Designing a minibinder for an acidic surface with a greasy patch

How does a small protein cover oily side chains surrounded by negative charge? That was the problem posed by this site on a calcium-binding protein from Chloroflexota, where methionines and a phenylalanine lay among aspartates and glutamates. Burying nonpolar surface is generally favorable, but taking water from a carboxylate is costly unless a polar partner replaces it.

Target sequence: MKPIPEDKAREERIGEITADANDIEEIMMGWFAYLDDSIVFPFEAECIEQEQISPLRKGEKVTALELLSEEDSRNDFFVLIEWSGRKMGVPLAQLKPLKVSKETKQAIEDWQYWKARGYEF

Starting binder, 88 residues: SRVMRLVHADYLPVSRRYGPDDKRRALFVFFDFYKEARRRLRAAGGRGDPDEVLAAAAREAAARSADREGVRPELELVEEIRRRLRAR

Predicted structure:
Amino acid sequence: MKPIPEDKAREERIGEITADANDIEEIMMGWFAYLDDSIVFPFEAECIEQEQISPLRKGEKVTALELLSEEDSRNDFFVLIEWSGRKMGVPLAQLKPLKVSKETKQAIEDWQYWKARGYEF
Amino acid sequence: SRVMRLVHADYLPVSRRYGPDDKRRALFVFFDFYKEARRRLRAAGGRGDPDEVLAAAAREAAARSADREGVRPELELVEEIRRRLRAR
Repeated sequence: MKPIPEDKAREERIGEITADANDIEEIMMGWFAYLDDSIVFPFEAECIEQEQISPLRKGEKVTALELLSEEDSRNDFFVLIEWSGRKMGVPLAQLKPLKVSKETKQAIEDWQYWKARGYEF
Repeated sequence: SRVMRLVHADYLPVSRRYGPDDKRRALFVFFDFYKEARRRLRAAGGRGDPDEVLAAAAREAAARSADREGVRPELELVEEIRRRLRAR
């Protein structure tokens, strides 16, 4: 699968996010700081991509509640959502934010871009 | 923000003192610290001593990471964060 085209503005922000990072944990810390600073919770979102670890299907509407920080072995970022009266963690990258600030939208799209480019941690 | 400067100036050199497994565990302690620090600083609204607010966040993050074993690297990391915050 070919990566999506390079976006120079997103690459510049990613360079700052990952500046001086030497390993997976350092890259993840930079991303976490950027996402936590830039994303305003709660926000309404729509699932745009099905993932095996998530029960969401494309088009399902959820409320994203917070960026998750629980220890796991996955090199991904999850958010706590409310969906049909239940709470669960789902990948941030599968969610399109609805009616959010420019800053929140940019941060989520930057993370989706990172994932779509196939960049390694 | 002050916490963002912590990532660039303090997290990198502190975290590099640990081996890979300890560094992975410490990463999530830093995640919890960062979230708690930001929430406490917003709640304080610029009042009080920001270093005490950050120290309280560090203690909370350390407490959340304290299980039956292997907590010592995370506690060292949080104590180092507190030390560096006071020095600034």

The binder met the site with its first two helices, placing nonpolar side chains against target M28, M29 and F32 and basic ones beside the surrounding acids. All structures and outcomes were computed rather than measured, with each change judged by how a model rated the predicted interface. Each candidate carried three binder mutations and was compared with the reference, the best design up to that point.

Candidate 1 changed F to L at position 31, A to V at 37 and E to A at 76. Only F31, on helix 2, had engaged the target, at M28, M29, F32, S69 and F77. The candidate ranked better and became the reference. L31 kept just target F32, while binder F28 gained target M28. A smaller side chain may have let its neighbors settle, though no single mutation could be credited.

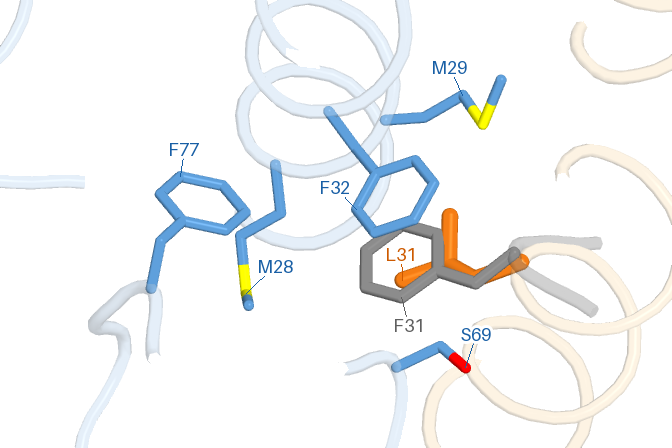
F to L at position 31, with the old side chain gray, the new one orange, and target M28, M29, F32, S69 and F77 blue. Each close-up shows one of several predicted models, with close polar atoms joined by dashes; the description keeps to bonds found in a majority of the models.

Candidate 2 changed V to A at position 14, Y to L at 18 and P to A at 73, in helix 1, a loop and helix 4 respectively. None had a lasting target contact. It ranked far worse and was dropped. The replacements also stayed clear of the target, but binder H8 and Y34 lost target M29. An indirect effect on the fold was possible.

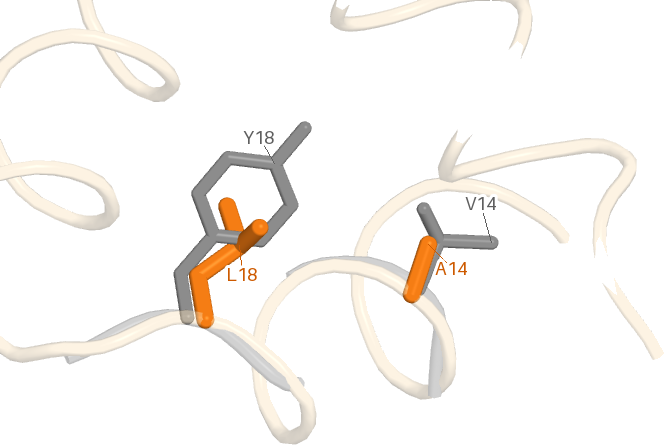
V to A at position 14 and Y to L at 18, with no target residue close enough to draw.

Candidate 3 changed L to D at position 27, F to M at 28 and L to M at 31. These helix 2 residues had covered the target's nonpolar patch, along with its E25, E70 and E71. The set was predicted to be very harmful. Binder M31 spread its contacts, but binder M28 kept only target E71, and D27 sat near target E25, probably repelling it.

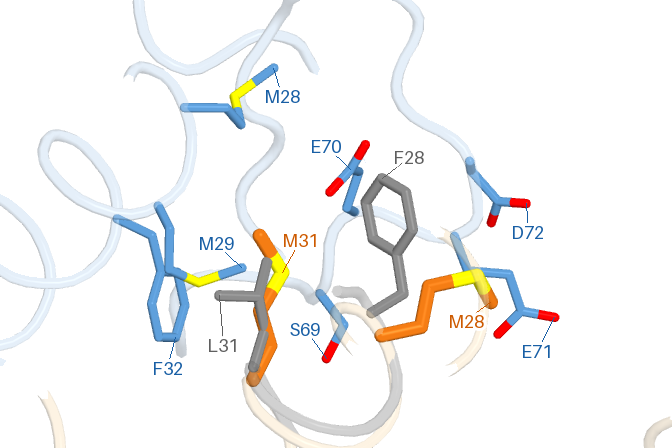
L to M at position 31 and F to M at 28, near target M28, M29, F32, S69 and E71.

Candidate 4 changed K to G at position 23, F to E at 30 and L to A at 31. K23 had formed salt bridges with target D23 and E26, while F30 and L31 had rested on target M29 and F32. It ranked far worse. No reliable binding arrangement emerged, plausibly because charge pairing and nonpolar cover were removed together.

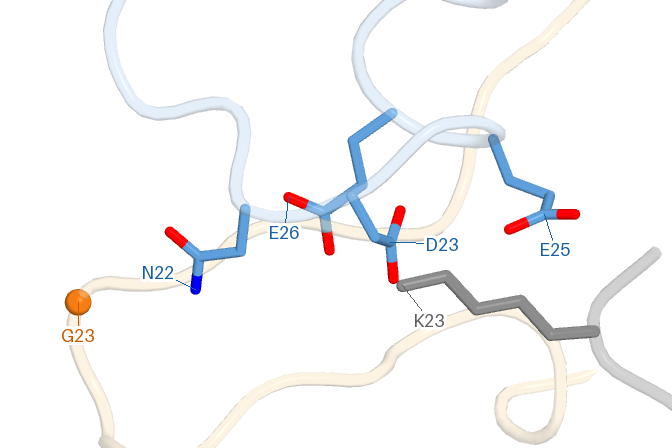
K to G at position 23, overlaid on the reference pose beside target N22, D23, E25 and E26.

Candidate 5 changed H to F at position 8, F to D at 30 and D to E at 32. H8, on helix 1, had touched target M29 and A33, F30 had shared that methionine, and D32 had hydrogen-bonded to target S69. The mutations were predicted to be strongly harmful, and the binder's placement became uncertain. An acid at position 30 was perhaps again a poor neighbor for methionine.

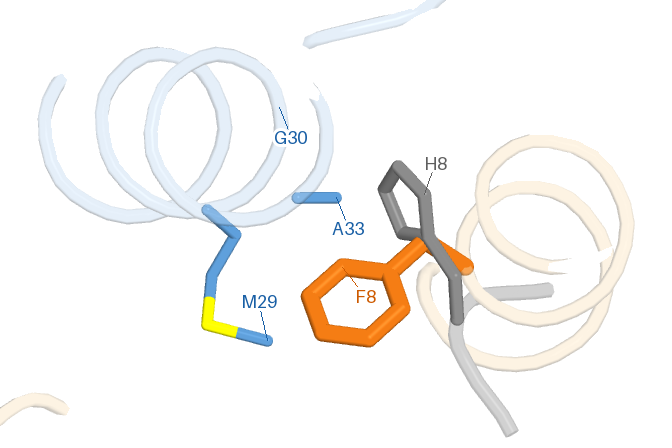
H to F at position 8, beside target M29, G30 and A33.

Candidate 6 changed K to H at position 23, F to K at 28 and L to Y at 31. On the target, K23 had paired with D23 and E26, F28 had lain against M28, E70 and E71, and L31 had met F32. It ranked much worse. H23 made no salt bridges, K28 only grazed the glutamates, and Y31 moved to target M29. Lost charge pairing and packing probably both contributed.

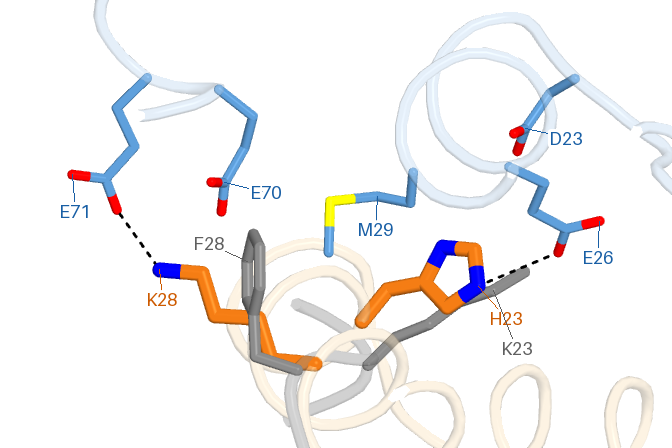
K to H at position 23 and F to K at 28, with the old binder overlaid on the new pose near target D23, E26, E70 and E71.

Candidate 7 changed K to Y at position 23, F to K at 28 and Y to F at 34. K23 and F28 had the partners just described, while binder Y34 had spanned target M29, F32, A33 and D36 and hydrogen-bonded to D37. The result ranked far worse, without a trustworthy pose. Losing the hydroxyl at position 34 may have mattered, but its effect could not be separated.

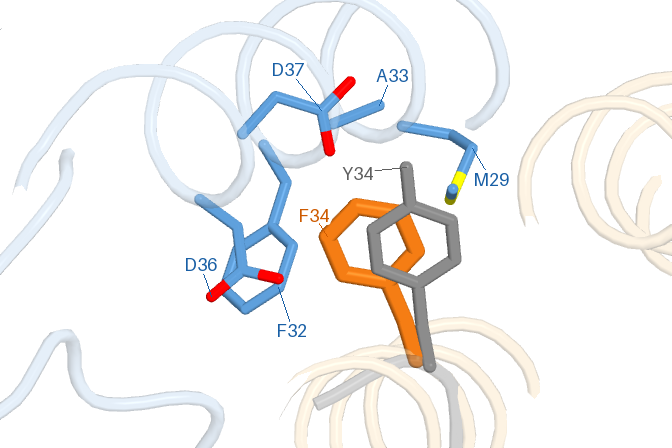
Y to F at position 34, overlaid on the reference pose near target M29, F32, A33, D36 and D37.

Candidate 8 changed K to R at position 23, R to K at 24 and K to H at 35. All three had formed salt bridges: K23 with target D23 and E26, R24 with target E25, and K35 with target E66. The swaps were predicted to be very harmful, leaving no dependable pose. Side-chain geometry may have mattered alongside charge, and histidine is mostly uncharged at neutral pH.

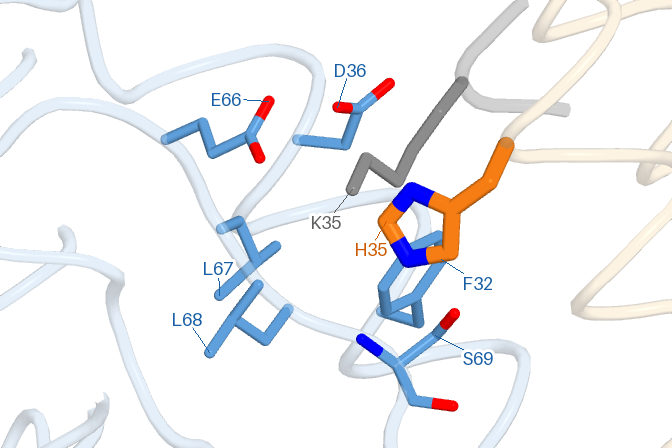
K to H at position 35, near target F32, D36, E66 and L67.

Candidate 9 changed R to G at position 24, R to D at 25 and Y to R at 34. R24 had held target E25, D72 and N75, R25 had brushed target E71, and Y34 had stretched from target M29 to D37. It ranked far worse. R34 gained salt bridges to target D36 and D37, but these apparently could not repay the lost aromatic packing and the polar network at position 24.

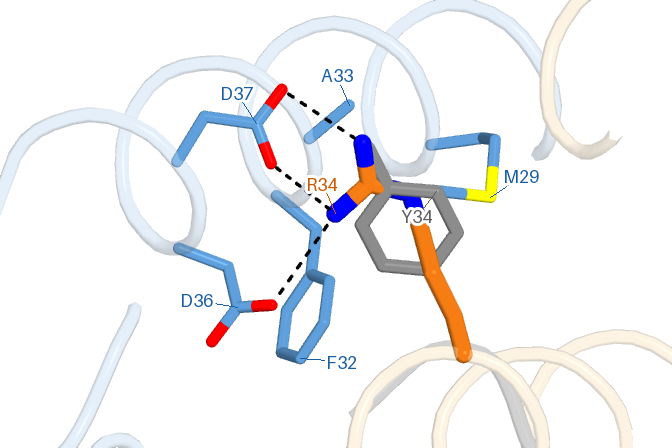
Y to R at position 34, among target M29, F32, A33, D36 and D37.

Candidate 10 changed H to Y at position 8, Y to R at 11 and L to M at 27. Each original residue had helped surround target M29. The combination was predicted to be highly harmful. The complex was too uncertain to read contacts from, so disruption around that methionine was only a guess.

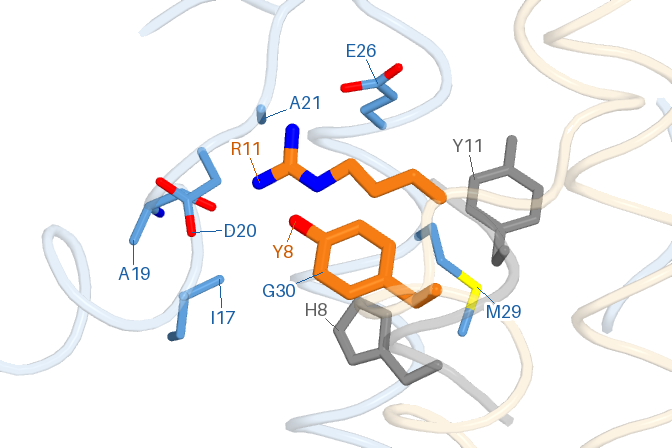
H to Y at position 8 and Y to R at 11, overlaid on the reference pose near target D20, E26 and M29.

Candidate 11 changed R to F at position 16, D to L at 32 and K to L at 35. R16 had engaged target E26 and the D20 backbone, D32 target S69, and K35 target F32, E66 and the L67 backbone. It ranked far worse and could not be placed with confidence. The likely difficulty was that nonpolar side chains cannot supply salt bridges or hydrogen bonds.

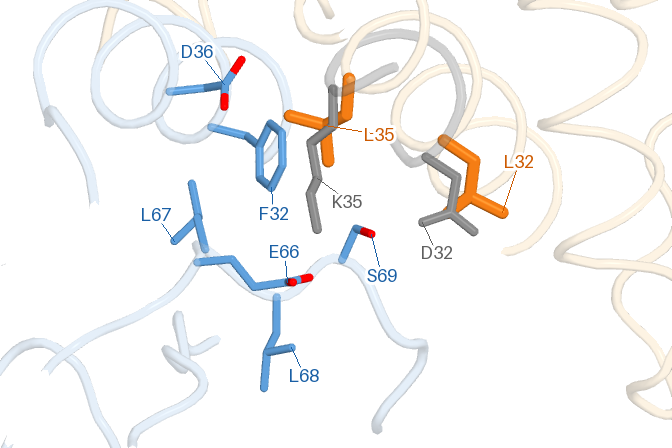
K to L at position 35 and D to L at 32, overlaid on the reference pose near target F32, E66, L67 and S69.

Candidate 12, still built on candidate 1, changed V to A at position 14, A to E at 43 and E to F at 74. These sites, on helices 1, 2 and 4, had no steady target partners. It ranked far better and became the reference. The new residues made no lasting contact either. Binder R24 gained a salt bridge to target E71 and L31 reached target S69, while L27 lost target M29 and D32 its hydrogen bond. These shifts did not clearly explain so large a gain.

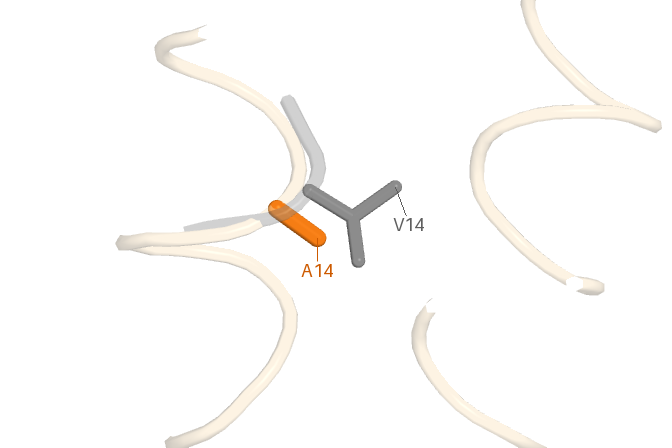
V to A at position 14, with no target residue near enough to show.

Candidate 13 changed H to Y at position 8, S to Y at 15 and K to L at 23. H8 had rested on target M29 and A33, S15 had skimmed target E26, and K23 had bridged target D23 and E26. The trio was predicted to be very harmful. Y8 added target G30, but L23 hardly reached the target and R24 lost target E71 and N75. The missing polar contacts were a likely cause.

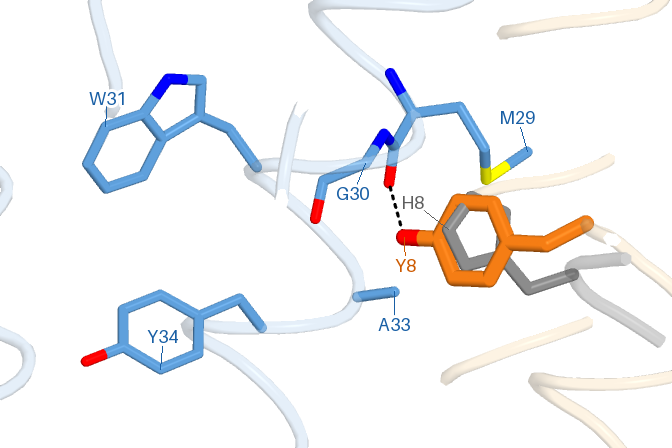
H to Y at position 8, beside target M29, G30, W31 and A33.

Candidate 14 changed H to R at position 8, L to F at 27 and Y to R at 34. Binder H8 and Y34 had shared target M29 and A33, and L27 had touched target E25 and M28. It ranked far worse. The binder shifted, with F27 on target M29 and F32 and neither new arginine in a salt bridge, suggesting a poorer fit over the patch.

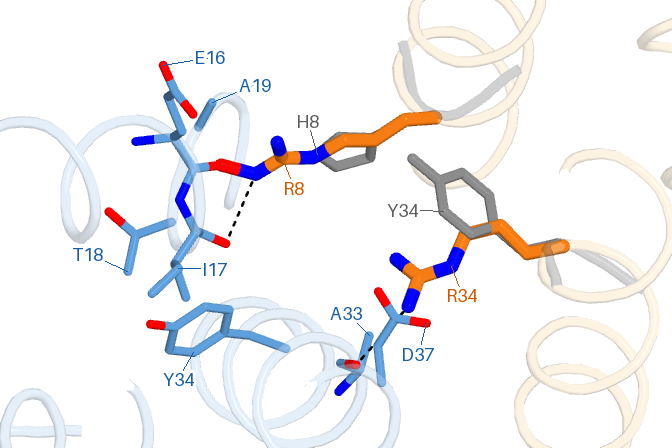
Y to R at position 34 and H to R at 8, with the old binder overlaid on the new pose near target E16, A33 and D37.

Candidate 15 changed M to L at position 4, G to D at 45 and E to R at 60, in helix 1, a loop and helix 3. None consistently touched the target in the reference. The mutations were predicted to be harmless, ranking about the same, and were not carried forward. The replacements also stayed off the interface, presumably why little changed.

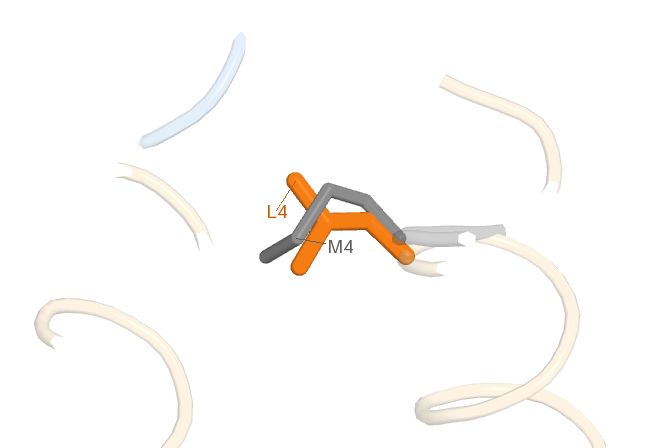
M to L at position 4, with no target residue within drawing distance.

Candidate 16 changed H to R at position 8, Y to V at 11 and Y to H at 34. All three rings had contacted target M29, among other partners. It ranked much worse. R8 paired with target D37 and H34 hydrogen-bonded to target D36, but none of the replacements held the methionine. The new polar contacts seemed a poor trade for that cover.

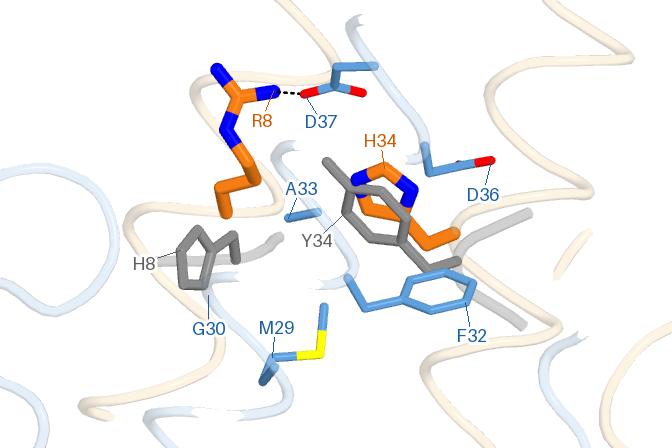
Y to H at position 34 and H to R at 8, near target M29, A33, D36 and D37.

Candidate 17 changed L to I at position 12, R to L at 16 and L to Y at 27. L12 and R16 had met target E26, and L27 target E25 and M28. The changes were predicted to be strongly harmful. I12 added target D20 and Y27 target M29, yet this extra packing apparently did not offset losing R16's salt bridge and backbone hydrogen bond.

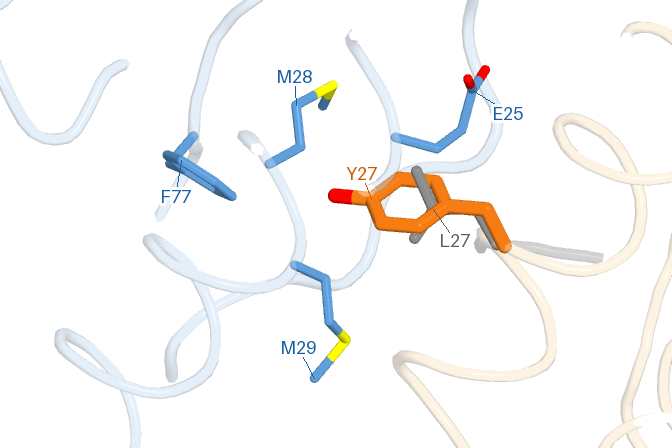
L to Y at position 27, beside target E25, M28, M29 and F77.

Candidate 18 changed L to F at position 12, F to K at 28 and Y to A at 34. L12 had leaned on target E26, while F28 and Y34 had each linked the nonpolar patch to nearby acids. It ranked far worse. F12 kept its partner, but K28 and A34 scarcely reached the target, pointing to the two lost rings as the probable cost.

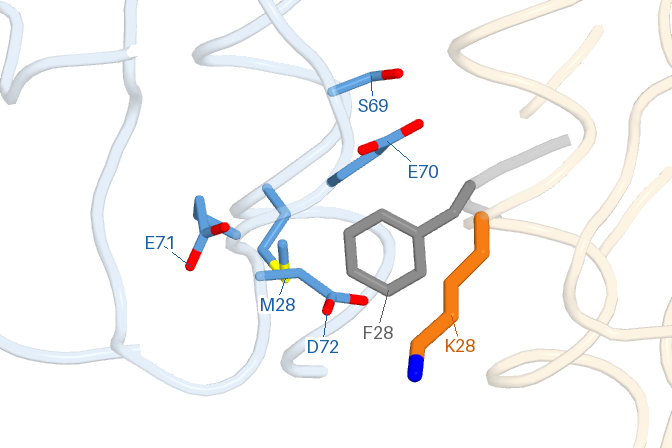
F to K at position 28, near target M28, S69, E70, E71 and D72.

Candidate 19 changed R to L at position 16, R to H at 24 and R to N at 38. R16 had paired with target E26, R24 with target E25 and E71, and R38 with target D36 and D37. The set was predicted to be very harmful. H24 and N38 hydrogen-bonded to the same acids, while L16 only grazed its partner. Neutral hydrogen bonds seemed unable to stand in for salt bridges.

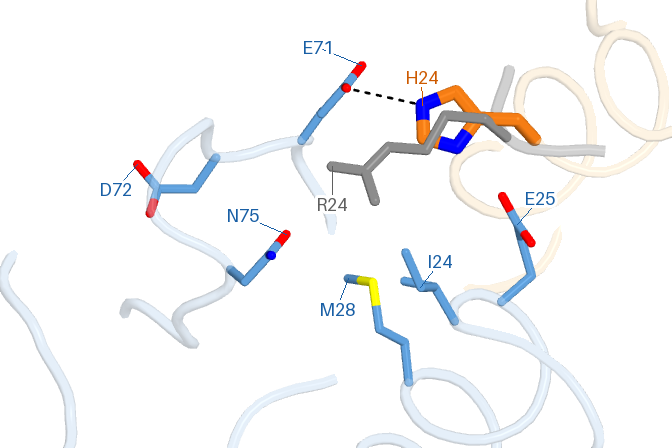
R to H at position 24, among target E25, M28, E71, D72 and N75.

The best design was candidate 12, which ranked far better than the start and had a confidently predicted interface. It carried L31, V37 and A76 from candidate 1, plus A14, E43 and F74.

Final sequence: SRVMRLVHADYLPASRRYGPDDKRRALFVFLDFYKEVRRRLREAGGRGDPDEVLAAAAREAAARSADREGVRPFLALVEEIRRRLRAR

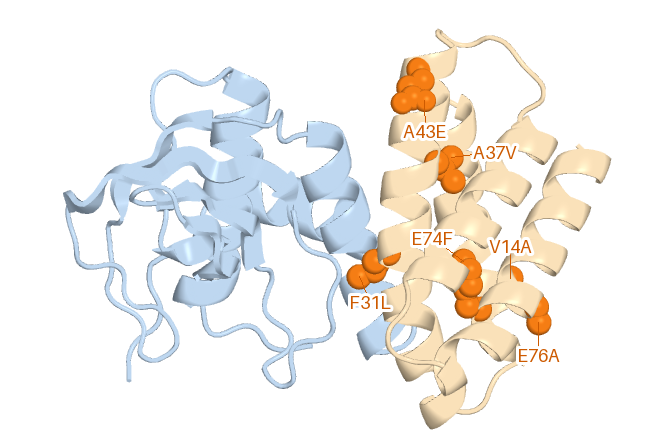
The final complex, with the target pale blue, the binder pale orange and side chains that differ from the start as orange spheres.

For this target, the predictions favored a nonpolar center with positively charged edges. Binder H8, Y11, F30, L31 and Y34 surrounded target M29, the last two also covering target F32, while binder L27 and F28 lay against target M28. Aromatic rings at positions 28 and 34 appeared well suited to the boundary between oily and acidic surface. Long basic side chains met the rim: binder R16 at target E26, K23 at target D23 and E26, R24 at target E25 and E71, and R38 at target D36 and D37. Binder K35 reached target F32 and the L67 backbone.

The predictions disfavored designs that put acids at positions 27 or 30, gave up the rings at 11, 28 or 34, or replaced the basic rim residues, although mutations always came in groups and individual blame remained an inference. Of the six mutations in the two sets predicted to be helpful, only position 31 steadily touched the target. The favored approach was therefore to preserve the central packing and its flanking salt bridges, and to explore the supporting positions, where changes could still move the ranking sharply in either direction.